How a nanobody meets a phage ABA sandwich domain protein, one variant at a time

The target is a phage ABA sandwich domain-containing protein from the Bacillus cereus group, and the chain used here may be only one domain of it. The binder is a nanobody, a single antibody domain that reaches its target mainly through three loops, CDR1, CDR2 and CDR3. Residues are numbered sequentially along each chain shown, not by an antibody scheme.

Target sequence: MTNREIDNLVAEKILEWDEKDFAMMALLTGTNPDFSPSTRMQDAELIKIKLSDNFTFELNTKGKDKEAIFWSKDTETGFGGSDETEAMAICLAGLKAVGTDLSEVA

Starting nanobody: QVQLVESGGGLVRPGGSLRLSCAASGSLFSNTIMGWYRQAPGKQRELVARISSGGNTRYADSVKGRFTISRDNAKNAVYLQMNSLKPEDTAVYYCNAFDVDGPHPRYWGQGTQVTVSS

The two are predicted to dock like this:
Amino acid sequence: MTNREIDNLVAEKILEWDEKDFAMMALLTGTNPDFSPSTRMQDAELIKIKLSDNFTFELNTKGKDKEAIFWSKDTETGFGGSDETEAMAICLAGLKAVGTDLSEVA
Amino acid sequence: QVQLVESGGGLVRPGGSLRLSCAASGSLFSNTIMGWYRQAPGKQRELVARISSGGNTRYADSVKGRFTISRDNAKNAVYLQMNSLKPEDTAVYYCNAFDVDGPHPRYWGQGTQVTVSS
Repeated sequence: MTNREIDNLVAEKILEWDEKDFAMMALLTGTNPDFSPSTRMQDAELIKIKLSDNFTFELNTKGKDKEAIFWSKDTETGFGGSDETEAMAICLAGLKAVGTDLSEVA
Repeated sequence: QVQLVESGGGLVRPGGSLRLSCAASGSLFSNTIMGWYRQAPGKQRELVARISSGGNTRYADSVKGRFTISRDNAKNAVYLQMNSLKPEDTAVYYCNAFDVDGPHPRYWGQGTQVTVSS
């Protein structure tokens, strides 16, 4: 998957944006601004905020890689993802936590 | 399938030490978190400590400074050094492995009893 494809999945599956939400974001920023949680940490932080009611967040480092995990508060089930960047790792972990099938990235 | 086998439990007096070991048989995924959970009678299972394949650690507040988790990636083994043991540490201790990148399989050991009593 490309970064754009990940960004669109995050907006749709985690933040639950519909077509109006995408249009409103473009209007409020005044240019063709990207919502880019796969590359921009300020956007990836929205994932952590959205999921914080039901999950705790953990970040680990392994060499050059970041390992993000969302731990379910109820079941202690972990949903993880890793990437060289923290932002992408958060996206991957978040998409798994909400039940998005990422089989081609596994 | 992966099987986790714990060892090292037993009876110890308050203030004593024990070292728990857990070894995986079979293939683990390359990016795992391994750790220890415990369950005392009448209580829910709780995290004690976990360690990533990169060596990053997390501890429950109740064991910080007394317990140390470590791992040997070549042996697929994880260890828990328990010092300054208290009666409140009495529980069945379970080894756990979690695949960070996979479709969320969690593997559990059968448990080893730790009893801290005078």

The site on the target is mostly strand, with some loop and one helix residue, Lys96. It offers a greasy patch (Ile69, Trp71, Phe79), a run of small residues (Gly78, Gly80, Gly81, Ser82), several acids (Glu58, Asp65, Glu67, Glu76) and a basic residue in a loop, Lys62. The starting nanobody sets CDR2 near Glu58 and Asn60, CDR1 near Lys62, Glu67 and Ile69, and CDR3 across the greasy patch and the glycines.

Structures and outcomes alike are computed: a structure prediction model scores each interface, and no experiment has confirmed any effect. Each variant below is built on the current lead, the best design so far, and replaces it only if it scores better.

What happens when four positions change together, as Arg50Leu/Ser52Arg in CDR2 and Gly102Leu/Arg106Lys in CDR3? The variant is predicted to weaken binding greatly, so the starting design remains the current lead. There, binder Arg50 forms a salt bridge with target Glu58 and lies against Trp71, Ser52 touches Asn60, Arg106 hydrogen-bonds to the backbone of Glu76, and Gly102 makes only slight contact with Lys96. The model finds no reliable placement for the variant, so its new contacts can't be read. One likely factor is that leucine has no charge to pair with Glu58, but the four mutations can't be separated.

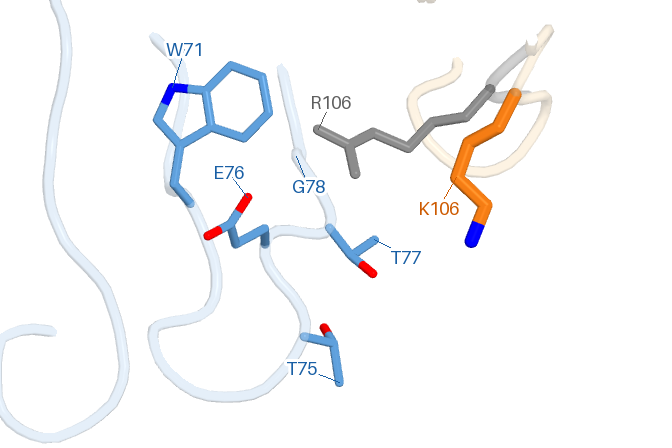
Arg106Lys near target Trp71, Glu76 and Thr77, with the old side chain gray, the new one orange and the target's residues blue. Only one of the repeated predictions is pictured each time, with dashes for its possible hydrogen bonds; the text follows the consensus of the predictions, so the two can differ.

Would Asn31Leu, a single mutation in CDR1, suit the target? It is strongly disfavored by the calculation, and the lead is unchanged. Binder Asn31 rests against target Glu67, while the leucine variant has no trustworthy pose. A plausible reason is polarity, since a greasy side chain is a poor neighbor for an acid.

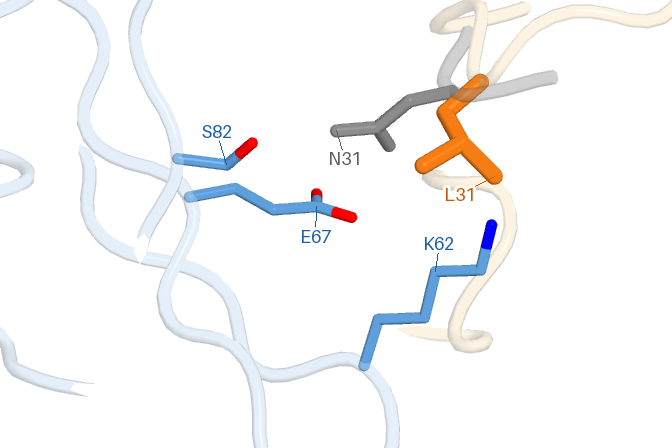
Asn31Leu, laid onto the earlier pose, near target Lys62, Glu67 and Ser82.

Now consider Arg58Asn/Gly102Tyr, one mutation in CDR2 and one in CDR3. How does the pair fare? It is far less likely to bind, by the model, and is not carried forward. In the lead, binder Arg58 lies against target Glu58 and Gly102 only grazes Lys96. The variant's own contacts are too uncertain to describe. Asparagine is shorter than arginine and uncharged, which may suit acidic Glu58 less well, though tyrosine at 102 could equally be at fault.

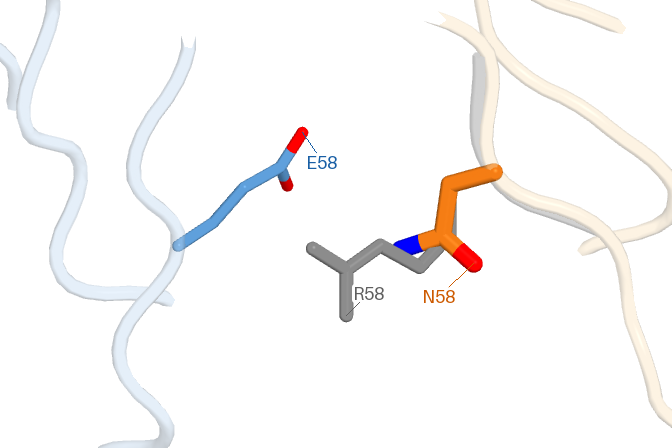
Arg58Asn, laid onto the earlier pose, beside target Glu58.

What does Asn56Leu do in CDR2? It is predicted to be strongly deleterious, so Asn56 stays. That side chain sits against target Asn60 and hydrogen-bonds to the backbone of Thr61. Leucine's side chain can't form hydrogen bonds, which probably matters here, although the model gives no dependable pose to show what replaces the lost contacts.

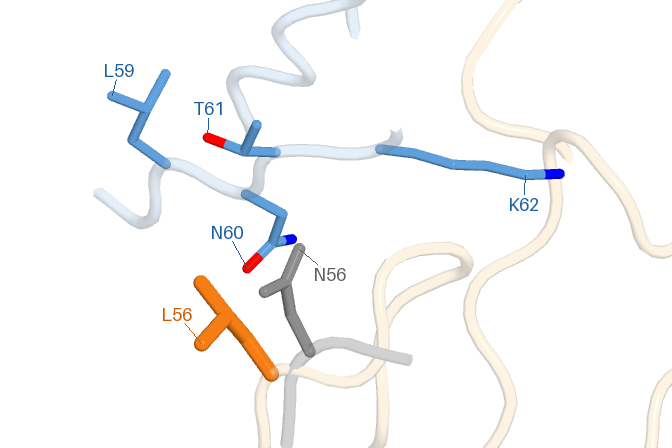
Asn56Leu near target Asn60, Thr61 and Lys62.

Position 50 can also be tested alone. Is Arg50Thr, a smaller but still polar choice in CDR2, acceptable? The calculation disfavors it heavily, and the lead stands. Arg50 bridges to target Glu58 and covers part of Trp71. Threonine is polar but uncharged, so it can't rebuild the salt bridge, the likeliest reason for the drop. The variant's pose is unreliable.

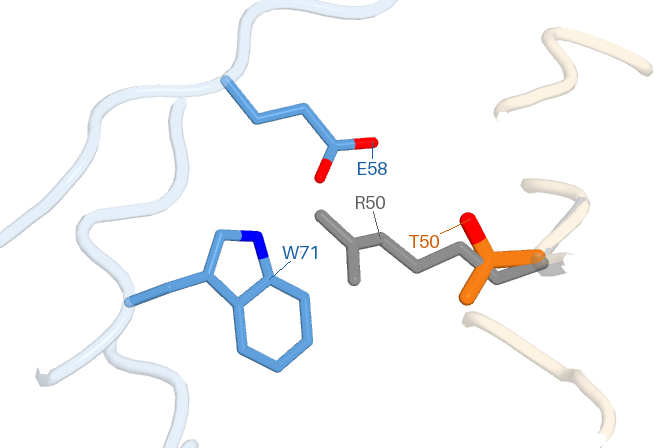
Arg50Thr, laid onto the earlier pose, near target Glu58 and Trp71.

And if the side chain is removed altogether, with Arg50Gly? This too is predicted to weaken binding by a wide margin, and it is set aside. Glycine has nothing with which to pair with target Glu58 or cover Trp71. Again the model settles on no clear pose, so the explanation rests on what arginine was doing.

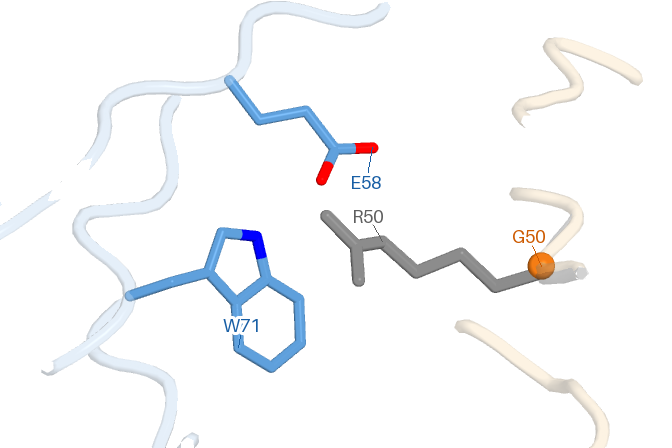
Arg50Gly, laid onto the earlier pose, near target Glu58 and Trp71.

What if CDR3 is reworked at four positions, as Phe98Leu/Gly102Glu/His104Pro/Arg106Leu? This variant is favored by the calculation and becomes the current lead. Binder Leu98 keeps target Trp71 and Gly78 but gives up Ile69 and Phe79. Glu102 still only grazes Lys96, Pro104 has no steady contact where His104 had slight ones, and Leu106 loses the hydrogen bond to the backbone of Glu76. Elsewhere, Ile33 reaches Trp71, Val100 reaches Glu67, and framework Arg45 gains a salt bridge with Glu76, while Ser30 and Asn31 lose contacts with Lys62 and Glu67. The new pairing of opposite charges may help, but no single mutation can be credited.

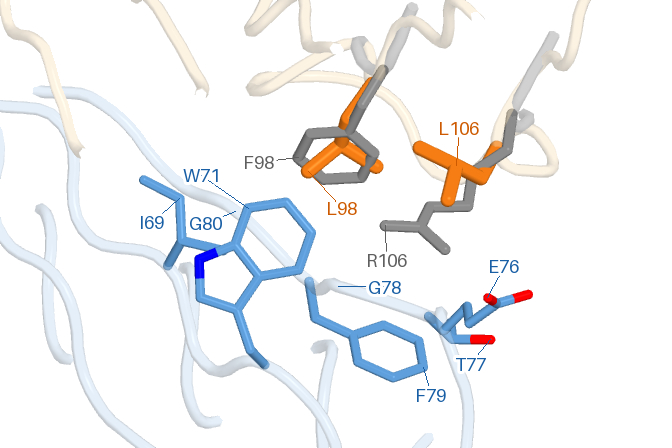
Phe98Leu and Arg106Leu near target Ile69, Trp71, Glu76 and Phe79.

Position 31 returns, this time as Asn31His. Does histidine serve CDR1 better than asparagine? By the model, yes: the variant is more likely to bind and is carried forward. In this lead Asn31 hydrogen-bonds to target Ser82. His31 keeps that bond, adds one to Asp65, and also rests against Asp65, Glu67 and Ser82. A larger polar side chain plausibly suits this acidic corner. Leu98 also regains contact with Ile69.

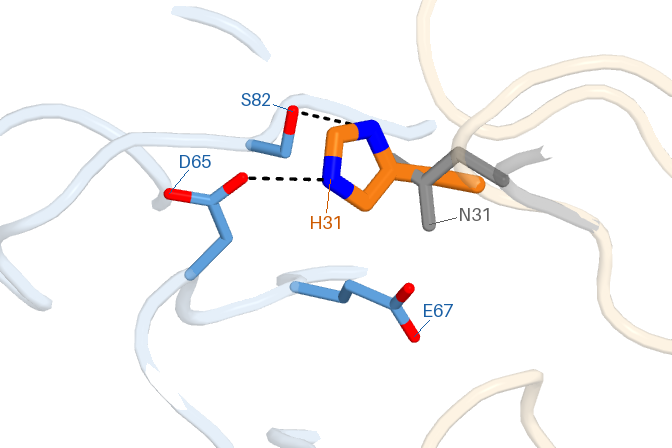
Asn31His near target Asp65, Glu67 and Ser82.

What follows from Leu98Phe/Glu102Gly, which puts the starting residues back at two CDR3 positions? The pair is predicted to strengthen binding, and it forms the new lead. Phe98 keeps target Ile69, Trp71 and Gly78 and adds Phe79, a good match for a large aromatic side chain. Gly102 now makes a backbone hydrogen bond to Lys96, as does Val100, and Pro104 gains contact with Thr77 and a backbone-to-backbone bond with Gly78. Some contacts are lost, including backbone bonds from Val100 to Gly81 and from Asp101 to Lys96. How much each mutation contributes is unknown.

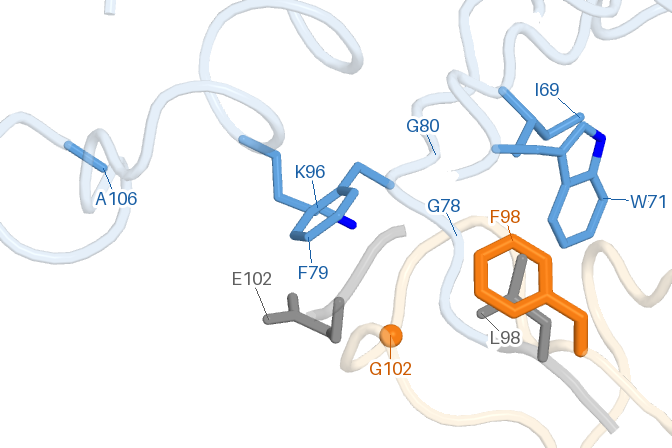
Leu98Phe and Glu102Gly near target Ile69, Trp71, Phe79 and Lys96.

Can the lead absorb Arg58Val in CDR2 together with Gly102Lys/Pro104Ile/Leu106Gly in CDR3? The combination is predicted to be highly deleterious and is dropped. In the lead, Arg58 has a salt bridge with target Glu58 and a hydrogen bond to the backbone of Leu59; Val58 keeps only contact with Glu58. Lys102, Ile104 and Gly106 all lack steady contacts, so the backbone bonds to Lys96 and Gly78 and the Leu106 contacts with Trp71 and Thr77 disappear. Valine's missing charge is one likely cause among several.

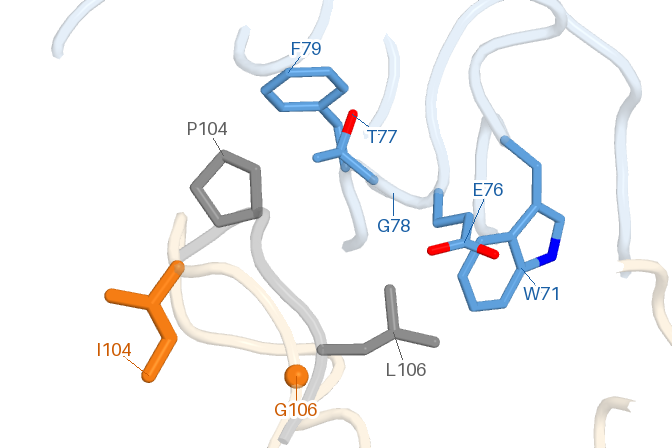
Pro104Ile and Leu106Gly near target Trp71, Glu76, Thr77 and Phe79.

How does Phe98Pro, alone in CDR3, compare with the lead? It is far less likely to bind, by the model, and Phe98 is retained. That ring touches target Ile69, Trp71, Gly78 and Phe79. Proline is smaller and not aromatic, so it probably covers the greasy patch poorly, though the variant's pose is too uncertain to confirm this.

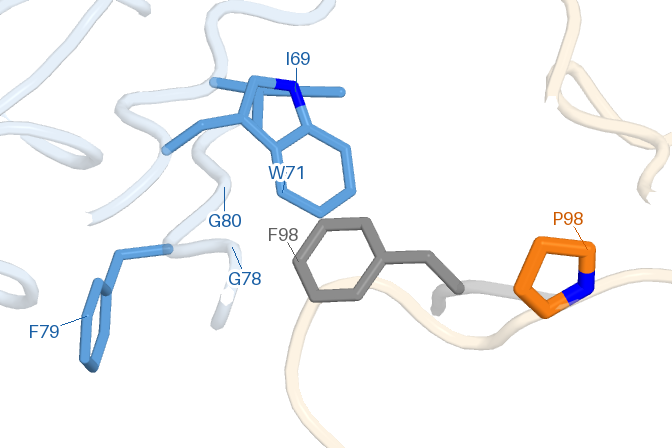
Phe98Pro near target Ile69, Trp71, Gly78 and Phe79.

What if all three loops change at once, as His31Trp/Ser52Gln/Phe98Ile/Pro104Gln? Binding is predicted to weaken severely, and the lead is kept. The whole pose shifts. Trp31 rests against target Lys62 and loses Asp65, Glu67 and Ser82; Gln52 trades Asn60 for a hydrogen bond to Glu58; Ile98 keeps only Trp71 and Gly78; Gln104 bonds to Ser103 instead of meeting Thr77, Gly78 and Phe79. Tyr37 and Leu47 gain contacts around Glu76 and Thr77, but the salt bridges from Arg45 to Glu76 and Arg50 to Glu58 are gone. Losing those charge pairs likely hurts, though the shift hides which mutation is responsible.

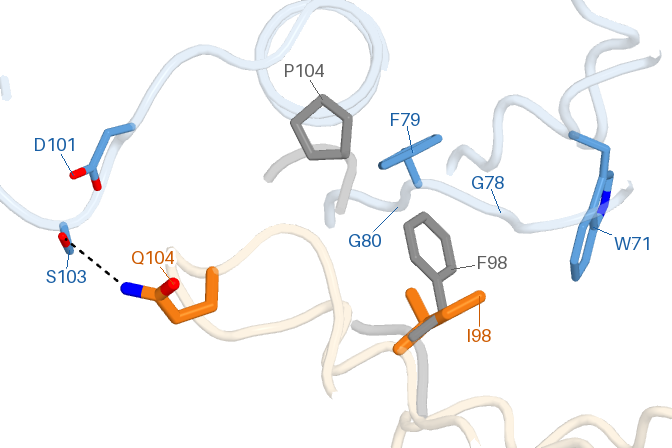
Phe98Ile and Pro104Gln, with the old binder laid onto the new pose, near target Trp71, Gly78 and Phe79.

Since target Trp71 lies beside position 50, might an aromatic ring work there, as Arg50Phe? The calculation disfavors it strongly, and arginine remains. Phenylalanine could in principle suit Trp71, but it has no charge for Glu58, and that is the probable weakness. No confident placement emerges.

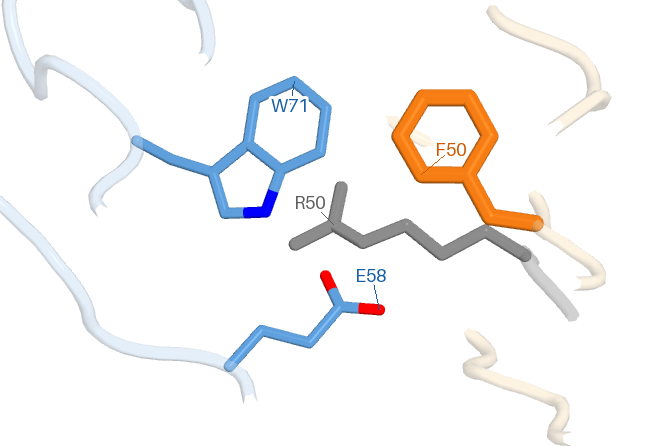
Arg50Phe near target Glu58 and Trp71.

What about His31Gln in CDR1 paired with Gly54Tyr in CDR2? The pair is predicted to be strongly deleterious, so neither mutation is kept. Gln31 only brushes target Lys62, losing His31's contacts with Asp65, Glu67 and Ser82. Tyr54 does gain contact with Lys62 and Gly63, but Asn56 loses its contact with Lys62 and its hydrogen bond to that residue's backbone. Glutamine is polar too, so polarity alone doesn't appear to be enough at 31.

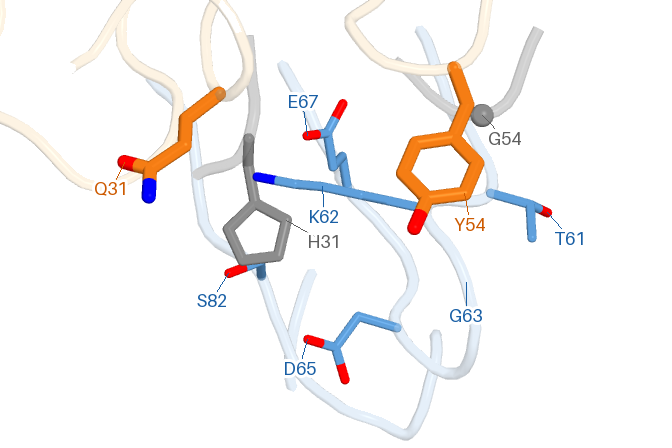
His31Gln and Gly54Tyr near target Lys62, Gly63, Asp65 and Glu67.

Next come Ile33Leu, Gly55Thr, Phe98Arg and Gly102Pro together, spanning the three loops. Does Ile33Leu/Gly55Thr/Phe98Arg/Gly102Pro hold up? By the model it is much less likely to bind, and the lead is unchanged. Before the mutations, Ile33 touches target Ile69, Gly55 grazes Lys62, Phe98 covers the greasy patch and Gly102 makes its backbone bond to Lys96. The new pose can't be trusted. A charged arginine in place of a greasy ring is a likely problem, but the other three changes may contribute.

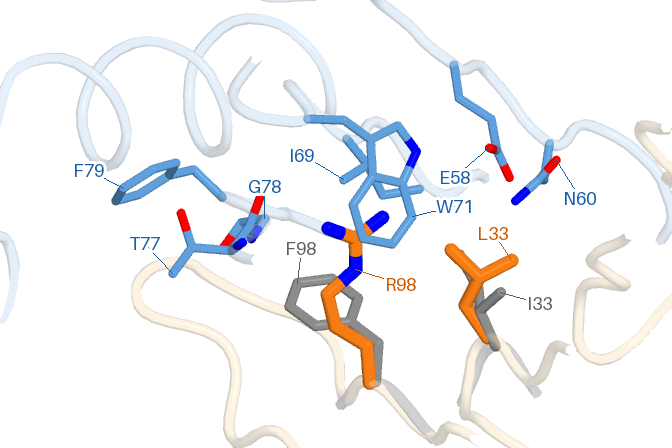
Phe98Arg and Ile33Leu, laid onto the earlier pose, near target Ile69, Trp71 and Phe79.

Leu106 touches target Trp71 and Thr77. Would a bigger greasy side chain, Leu106Phe, do more in CDR3? It is predicted to weaken binding, plainly but less drastically than the other rejected variants, and leucine stays. Phe106 keeps both contacts and adds Glu76. Yet Pro104 loses Thr77 and its backbone bond with Gly78, and Gly102 loses its backbone bond to Lys96, while Asp101 gains one. The extra bulk may disturb the neighboring loop.

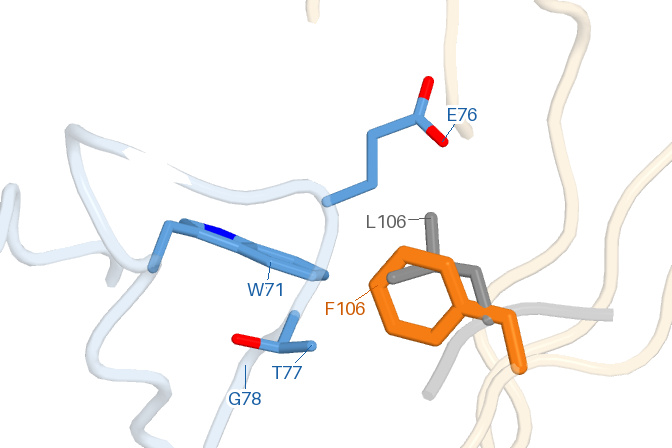
Leu106Phe near target Trp71, Glu76, Thr77 and Gly78.

Finally, how does the lead respond to Thr32Ser in CDR1 with Arg50Trp/Ser53Glu/Gly54Leu in CDR2? Thr32Ser/Arg50Trp/Ser53Glu/Gly54Leu is heavily disfavored by the calculation and is not adopted. Thr32 has no steady contact to lose, and Ser53 and Gly54 only graze target Glu67 and Lys62. Arg50 holds the salt bridge with Glu58, which uncharged tryptophan can't form, so that loss is the likeliest contributor. The pose is unreliable, and the mutations aren't separated.

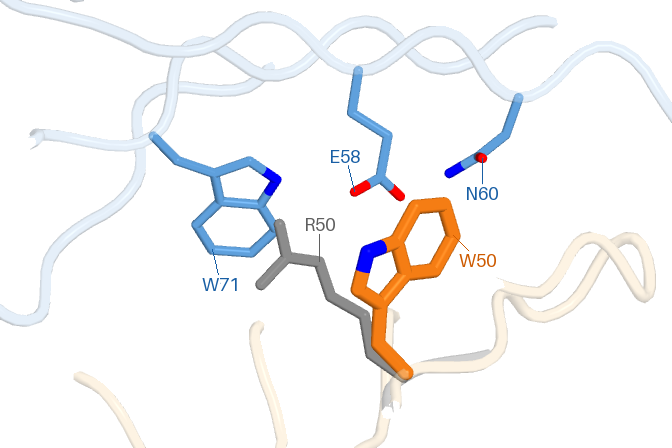
Arg50Trp, laid onto the earlier pose, near target Glu58, Asn60 and Trp71.

The best design overall is therefore the lead formed by Leu98Phe/Glu102Gly. It is predicted to bind far better than the starting nanobody, from which it differs by only Asn31His, His104Pro and Arg106Leu.

Final nanobody: QVQLVESGGGLVRPGGSLRLSCAASGSLFSHTIMGWYRQAPGKQRELVARISSGGNTRYADSVKGRFTISRDNAKNAVYLQMNSLKPEDTAVYYCNAFDVDGPPPLYWGQGTQVTVSS

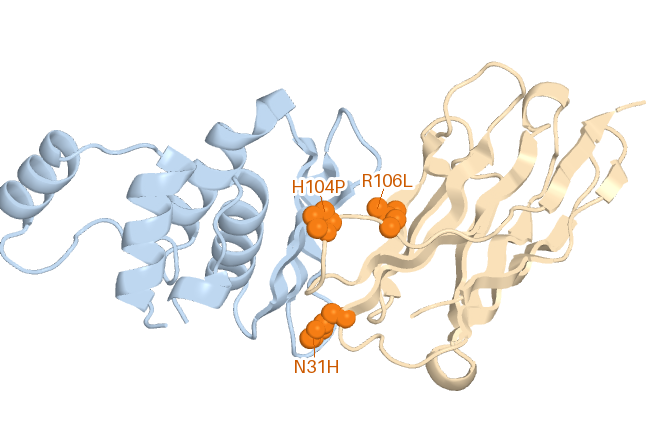
The whole final complex, with the target pale blue, the binder pale orange and the side chains that differ from the start as orange spheres.

What does this target want from a binder? The predictions most firmly favor arginine at binder position 50, bridging to target Glu58 beside Trp71: threonine, glycine and phenylalanine each fail alone, and leucine and tryptophan fail in combinations. Lysine is untested there. They also favor asparagine at 56, whose side chain bonds to the target's backbone, over leucine. At 31, histidine suits the corner formed by Asp65, Glu67 and Ser82 better than asparagine, and leucine does badly; tryptophan and glutamine appear only in losing combinations.

In CDR3, the predictions favor a large greasy side chain at 98 against Ile69, Trp71 and Phe79. Phenylalanine has the best support, leucine is tolerated in one improving combination, and proline fails alone. At 106, leucine fits, while phenylalanine scores worse. Proline at 104 and glycine at 102 belong to the best design, with backbone bonds to Gly78 and Lys96, but their separate value is unproven. The same caution applies to keeping Arg58 near Glu58, since its replacements were never tested alone.

What the predictions advise against is giving up a positive charge that faces Glu58, putting a greasy side chain at 31 or 56, or shrinking the aromatic side chain at 98 to proline. They also suggest that extra size is no gain by itself: at 106, a larger side chain adds a contact and still scores worse.